Scientist: The target is a bacterial PPC domain-containing protein: MRSRLVYEHGGLRTFVVVLDRGDEAFAGLTAFAAEQGLTGAALTGVGGCREATLGYFDPGLMDYRGTRFEEQLEVLSLIGDIAAHEGRPAVHAHLVLGRRDSSAIGGHLMRAVVFPTMEIVVTETPSHLRKRVDRSTGLALIALDESSGPTSR

The starting antibody Fv, with heavy chain (HC) and light chain (LC) each numbered sequentially, is: VH: QVQLVQSGAEVKKPGASVKVSCKASGYTFTEYFIHWVRQAPGQGLEWMGYILILSGDTNYHQNFKDRVTMTRDTSISTAYMELSRLRSDDTAVYYCARGPSTGGGQRILGPWGQGTTVTVSS VL: DIVMSQSPSSLSASVGDRVTITCKSSQSFEENGHTIVAVAWYQQKPGKSPKLLIYWISERASGVPDRFSGSGSGTDFTLTISSLQPEDFATYYCQQYLGPITFGQGTKLEIK

Predicted complex (target, then binder):
Amino acid sequence: MRSRLVYEHGGLRTFVVVLDRGDEAFAGLTAFAAEQGLTGAALTGVGGCREATLGYFDPGLMDYRGTRFEEQLEVLSLIGDIAAHEGRPAVHAHLVLGRRDSSAIGGHLMRAVVFPTMEIVVTETPSHLRKRVDRSTGLALIALDESSGPTSR
Amino acid sequence: QVQLVQSGAEVKKPGASVKVSCKASGYTFTEYFIHWVRQAPGQGLEWMGYILILSGDTNYHQNFKDRVTMTRDTSISTAYMELSRLRSDDTAVYYCARGPSTGGGQRILGPWGQGTTVTVSS
Amino acid sequence: DIVMSQSPSSLSASVGDRVTITCKSSQSFEENGHTIVAVAWYQQKPGKSPKLLIYWISERASGVPDRFSGSGSGTDFTLTISSLQPEDFATYYCQQYLGPITFGQGTKLEIK
Repeated sequence: MRSRLVYEHGGLRTFVVVLDRGDEAFAGLTAFAAEQGLTGAALTGVGGCREATLGYFDPGLMDYRGTRFEEQLEVLSLIGDIAAHEGRPAVHAHLVLGRRDSSAIGGHLMRAVVFPTMEIVVTETPSHLRKRVDRSTGLALIALDESSGPTSR
Repeated sequence: QVQLVQSGAEVKKPGASVKVSCKASGYTFTEYFIHWVRQAPGQGLEWMGYILILSGDTNYHQNFKDRVTMTRDTSISTAYMELSRLRSDDTAVYYCARGPSTGGGQRILGPWGQGTTVTVSS
Repeated sequence: DIVMSQSPSSLSASVGDRVTITCKSSQSFEENGHTIVAVAWYQQKPGKSPKLLIYWISERASGVPDRFSGSGSGTDFTLTISSLQPEDFATYYCQQYLGPITFGQGTKLEIK
């Protein structure tokens, strides 16, 4: 995994993160967010992966149901955010993946093994994004009443 | 560090009730589930249910639904499991375990309490 | 409930051996040819609470040595220890969480 700060204005940063073949996208983004001290960011990306695990929130279980796909997939989109939870970065991203026949699958990013590359633009948000556990689901969700103050450096 | 400390061993007669406590420390208690799992002597693990600490909402396994009550007191970071109408086959070690981490979306269990031995004998 | 049938119920082995423990589910974890990753494995030593080893069928939990591996699909799931160490003698449980949590009955691994 490699990254570069490509723009900075008013203390707000934009990075490009390039994940290399064999890197795992969720772990890579989490490590990057921690290294850069991100408390609020938007994510957009494209690439390829040879394996992905996509989550679906099952209300009957109050939990994610993970499905593993072991095939070469086009990352048509990675869209998500980074927020702070208990002083640590939390990556929340969804994928749309193209299969060989051009059909699409999608879900919550649990795991994606990069092949040959994944290219992600990370744009810092003007305000902190903070998470709080949701009463009904037990998931850490963005709490707008706690997401305040500039992210500037 | 995350810790779950359970109440001490209990000896009960058939027909009685038992209430096991599980005191949490090292994390924000209201942000997690607490699961209860028991293990009879020489036997495997049996999931009893969970409580979502923030709301107090519970989900009980069908085998315990009529006899188990799971509660919490957020002011002292403590979860409780009460089992009524005890039978000799309720003799077991009762564990509390912290449920899924935030954003993880898994029903894996950990950390676990040290366990509470409940013996039901006439 | 989904039943997890674990085998063998007990196993004797020597340090350095490769061992395999299997778990068979009453319901397939496959949907449209793709695996639903809802199986975990735990280690429990006498007098101790269980410890997570493997989640999502094959992912090692933090701090778990790489001699532990998980695999499987459909109804058949496997925990493998590639070279037994003295500290690996314990009871091992599979867990499913596709539905309400259930555990296998356990496999006791003993020194031969």

All the structures and binding effects we discuss are predictions, not measurements.

HC Y50, in CDR-H2, only grazes target L61. Which way does predicted affinity move with HC Y50->L?

Colleague: Nowhere much. Leucine finds no steady contact with the target, and the tyrosine probably had little to lose. Y50 stays.

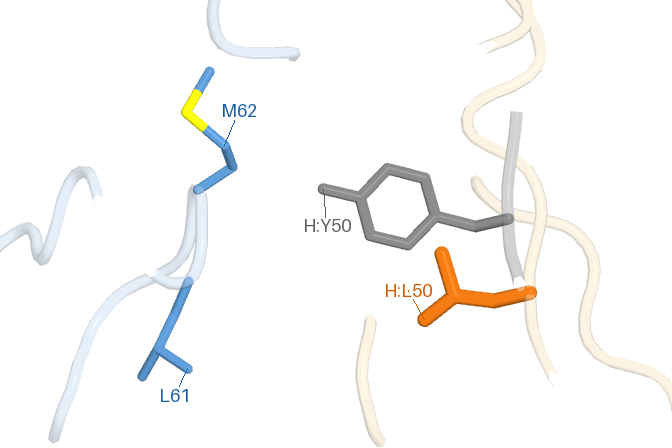
HC Y50->L near target L61 and M62, with the old side chain gray, the new one orange and target residues blue. The close-ups each come from a single predicted structure, whose polar contacts are dashed; the text follows the consensus of the predictions, so the two can differ.

Scientist: HC G105, in CDR-H3, brushes target D63 and Y64. Suppose we swap in HC G105->S. Is that a predicted upgrade for binding?

Colleague: No, more of a wash. Serine hardly reaches D63, and packing against that target residue passes from HC R107 to HC Q106, apparently an even trade. We keep glycine.

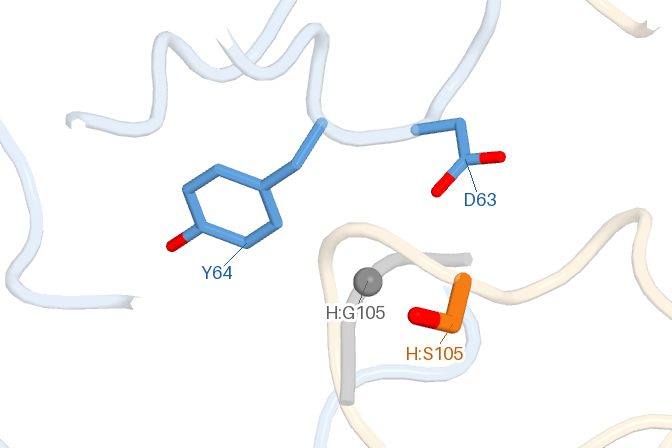
HC G105->S beside target D63 and Y64.

Scientist: LC H34, in CDR-L1, rests against target F69. With LC H34->I, would the complex be more or less stable?

Colleague: Less stable, by prediction. Isoleucine touches target T67 as well as F69, but elsewhere HC L52 loses its packing with target G138, and HC R107 with target D63. Those losses may outweigh the local gain, so histidine remains.

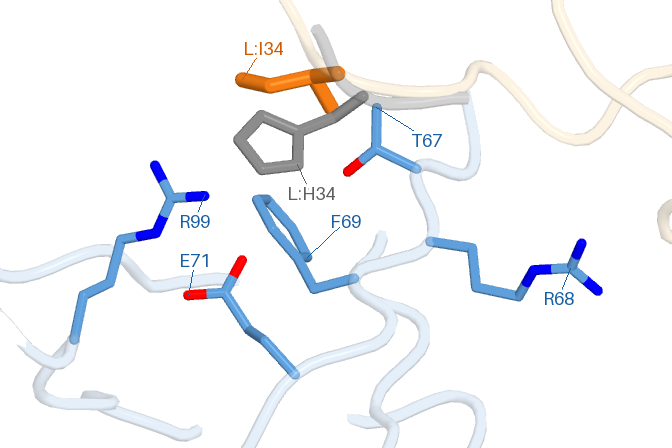
LC H34->I among target T67, F69, E71 and R99.

Scientist: What does LC H34->K, replacing that same histidine against target F69, do to affinity?

Colleague: It lowers the computed affinity, so we leave it out. Lysine lies against target T67 and F69 and forms a salt bridge with E71, but also approaches target R99. Repulsion between the positive charges may cost more than the bridge returns.

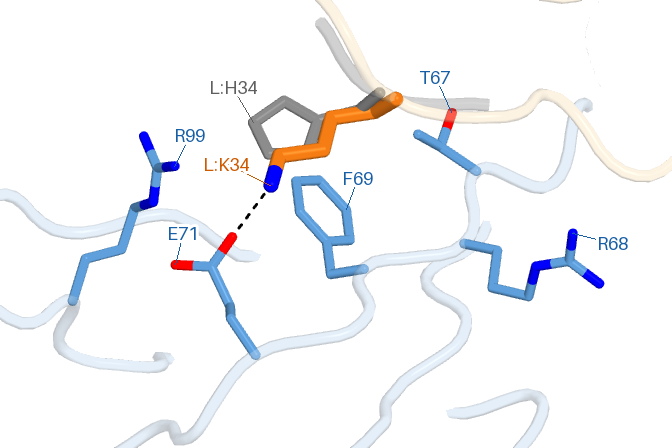
LC H34->K among target T67, F69, E71 and R99.

Scientist: LC V37, also in CDR-L1, makes a backbone-to-backbone hydrogen bond with target G66 and nestles against G66 and R68. How would binding shift with LC V37->H?

Colleague: It is expected to weaken sharply. The mutant cannot be placed on the target with confidence, so there are no new contacts to interpret. One guess is that the larger, polar ring cannot fit where the backbones meet. Valine stays.

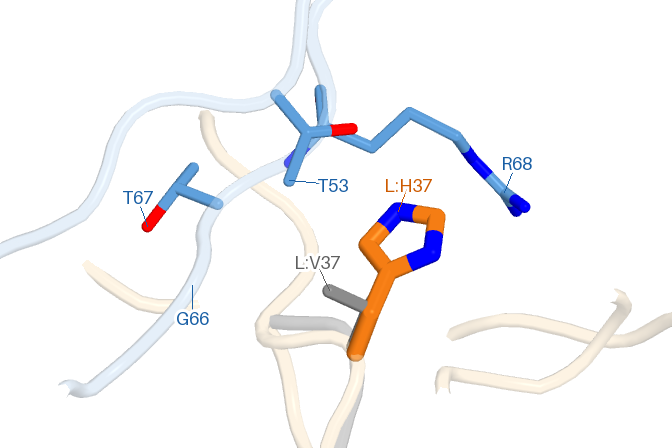
LC V37->H laid onto the earlier design's pose, with target T53, G66, T67 and R68.

Scientist: HC L52, in CDR-H2, sits against target G138. Could HC L52->F give a tighter hold?

Colleague: Yes, the modelled hold is tighter, and this mutant becomes the working design. Phenylalanine keeps target G138 and also reaches M62, V133 and R135. HC F33 now meets target M62 and HC T102 meets target L139, although HC R72 in the framework comes near the like-charged target R135. The broad nonpolar ring probably fills space that leucine leaves open.

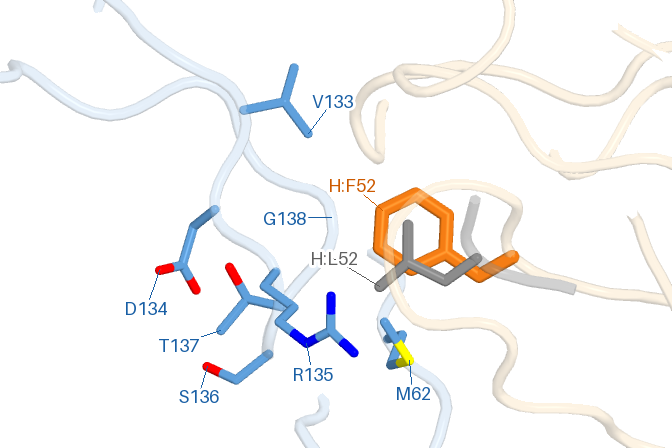
HC L52->F with target M62, V133, R135 and G138.

Scientist: Nearby, HC S55 leans on target R135 and hydrogen-bonds to it through its own backbone. In which direction does affinity go with HC S55->N?

Colleague: Predicted affinity stays put. Asparagine still leans on R135 and bonds to that residue's backbone, while HC F33 and F52 lose target M62 and LC T35 gains packing with target R68. One small polar residue seems about as useful as the other, and we retain serine.

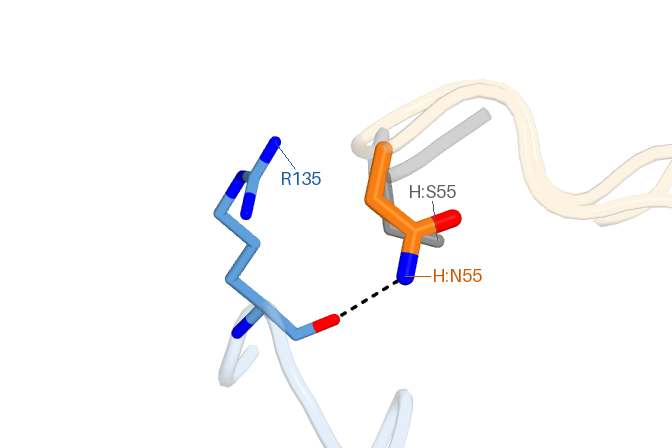
HC S55->N next to target R135.

Scientist: HC F52 now contacts target M62, V133, R135 and G138. Suppose we make HC F52->Y. Would that be an upgrade?

Colleague: No, a predicted downgrade, so phenylalanine stays. Tyrosine hydrogen-bonds to the backbone of target D134 but gives up M62 and V133. HC L54 also loses its backbone bond to target R135, and some CDR-H3 packing disappears. Accommodating the hydroxyl probably pulls the ring off its nonpolar partners.

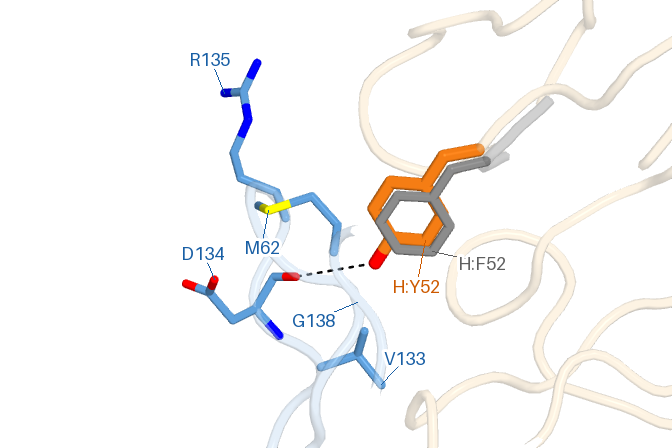
HC F52->Y with target M62, V133, D134, R135 and G138.

Scientist: LC E31, in CDR-L1, forms a salt bridge with target R65. If LC E31->D goes in, is the complex more or less stable?

Colleague: About equally stable, as modelled. The shorter aspartate scarcely reaches R65, which suggests that the bridge contributes little, as is common for charge pairs exposed to water. The working design keeps glutamate.

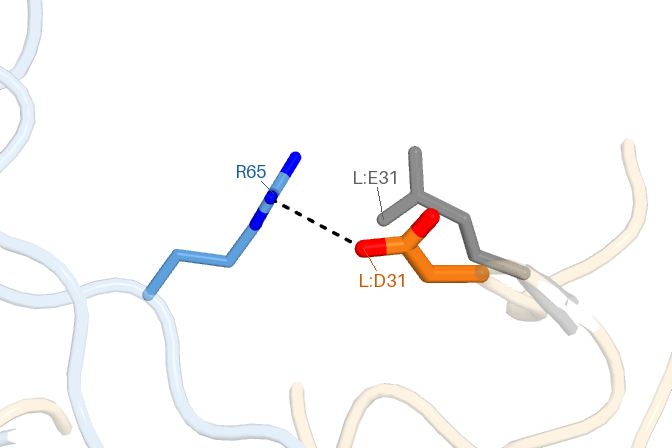
LC E31->D near target R65.

Scientist: LC I36, in the same loop, lies against target R65. What does LC I36->E do to affinity?

Colleague: It is predicted to lower it. Glutamate gains a salt bridge with target R65 and a hydrogen bond to T67, but isoleucine's packing is gone, as is HC packing against target M62 and D63. The new polar bonds may not repay those losses and the cost of stripping water from a charge. Isoleucine remains.

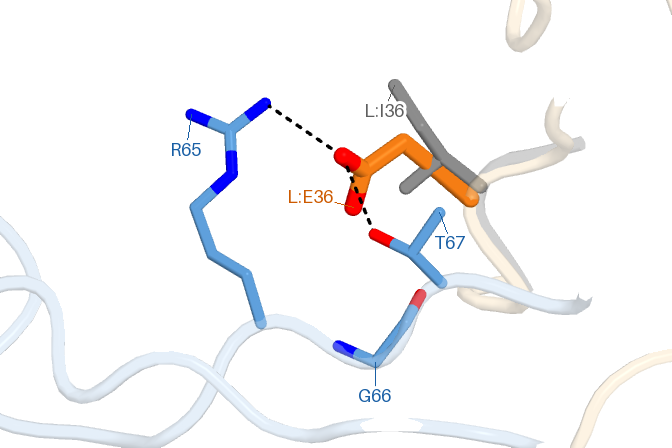
LC I36->E alongside target R65, G66 and T67.

Scientist: HC Q106, in CDR-H3, makes only glancing contact with target D63 in the working design. How would binding shift with HC Q106->H?

Colleague: It is expected to strengthen, and the substitution joins HC F52 in the working design. Histidine hydrogen-bonds to the backbone of target L61, rests against D63 and bonds to D63 through its own backbone. HC R107 also gains a bond to the backbone of target Y64. The stiffer side chain may seat the loop better, even though HC T102 loses target L139 and HC G105 loses its backbone bond to target D63.

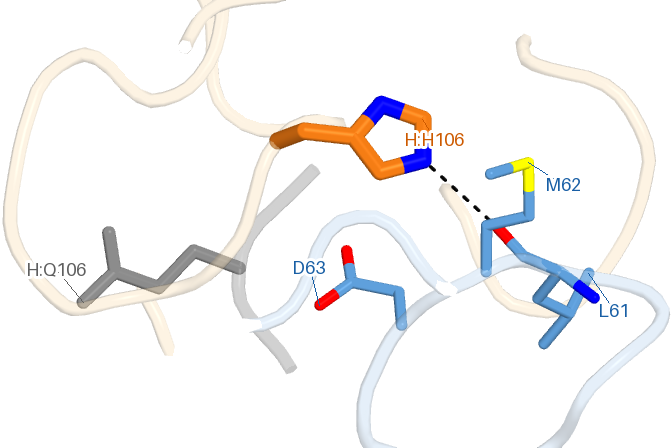
HC Q106->H with target L61, M62 and D63, the old binder laid onto the new pose.

Scientist: LC H34 still rests against target F69. Could LC H34->E tighten the hold?

Colleague: No, the computed hold stays similar, and histidine is kept. Glutamate touches target T67 and F69 and reverses lysine's arrangement, bridging to R99 while sitting near the like-charged E71. Since isoleucine and lysine both do worse, the position may prefer a polar residue without a firm positive charge.

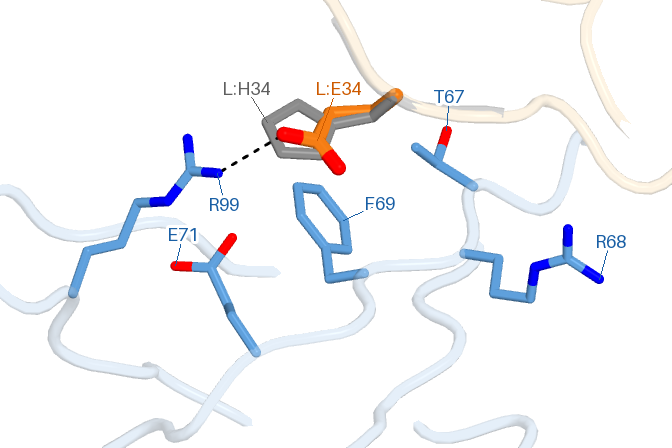
LC H34->E among target T67, F69, E71 and R99.

Scientist: Its neighbor LC T35 lies against target R68, and their backbones share a hydrogen bond. Where does affinity move with LC T35->L?

Colleague: It is predicted to stay about level, so threonine remains. Leucine loses the packing but preserves the backbone bond. Target R68 gains hydrogen bonds from LC W56 and S58 while losing its bond from LC G72. The backbone pairing probably matters more here than the side chain.

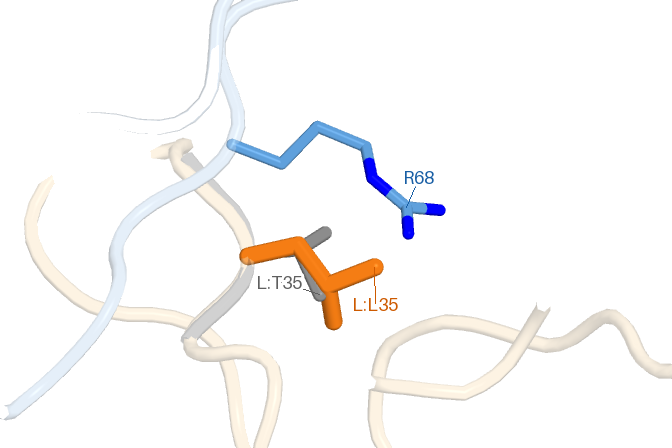
LC T35->L beside target R68.

Scientist: Back in CDR-H2, HC S55 still leans on target R135. Suppose we swap in HC S55->W. Is that an upgrade for binding?

Colleague: No, a large predicted downgrade, and serine stays. Tryptophan hydrogen-bonds to the backbone of target R135, but HC F52 loses its packing there, and HC L54 loses both its bond to target R135 and its contact with V133. Asparagine is tolerated, so bulk is the likely problem, pushing the loop out of place.

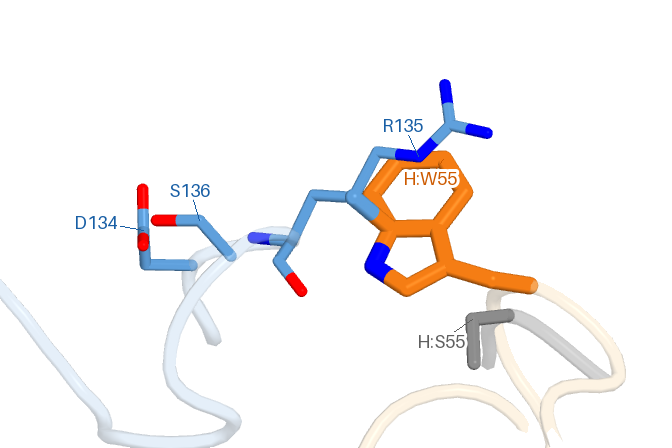
HC S55->W near target D134, R135 and S136.

Scientist: Which design comes out best overall?

Colleague: The one carrying HC L52->F and HC Q106->H. It is predicted to bind far better than the start, with a confidently modelled interface. Its sequence is: VH: QVQLVQSGAEVKKPGASVKVSCKASGYTFTEYFIHWVRQAPGQGLEWMGYIFILSGDTNYHQNFKDRVTMTRDTSISTAYMELSRLRSDDTAVYYCARGPSTGGGHRILGPWGQGTTVTVSS VL: DIVMSQSPSSLSASVGDRVTITCKSSQSFEENGHTIVAVAWYQQKPGKSPKLLIYWISERASGVPDRFSGSGSGTDFTLTISSLQPEDFATYYCQQYLGPITFGQGTKLEIK

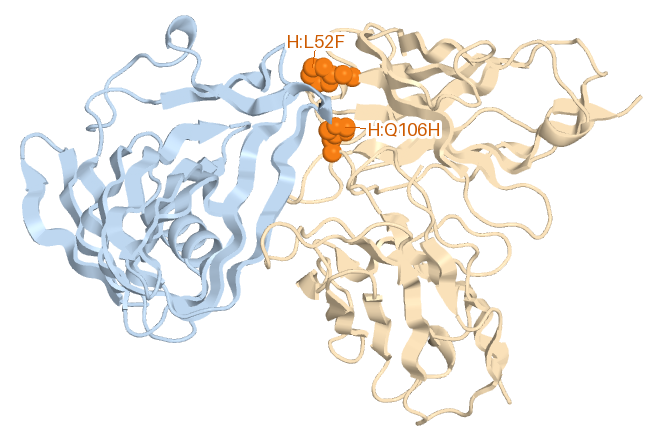
The whole final complex, with the target pale blue, the binder pale orange and the side chains from HC L52->F and HC Q106->H as orange spheres.

Scientist: So what does this target want from a binder?

Colleague: On the HC, the predictions favor a nonpolar aromatic ring at position 52, spanning target M62, V133, R135 and G138, with a small polar residue at HC 55. They also favor histidine at HC 106, which works alongside HC R107 to engage the target from L61 to Y64.

On the LC, they favor backbone pairing of positions 35 and 37 with target R68 and G66, a compact valine at LC 37, and a nonpolar side chain at LC 36 against target R65. Histidine or glutamate suits LC 34. HC 50, HC 105, LC 31 and LC 35 each tolerate the one substitution tried, without benefit.

The predictions argue against bulky rings at HC 55 or LC 37, a hydroxyl on the HC 52 ring, and isoleucine or lysine at LC 34. They also warn against trading nonpolar packing for a new hydrogen bond or salt bridge, an exchange that fares worse at both HC 52 and LC 36.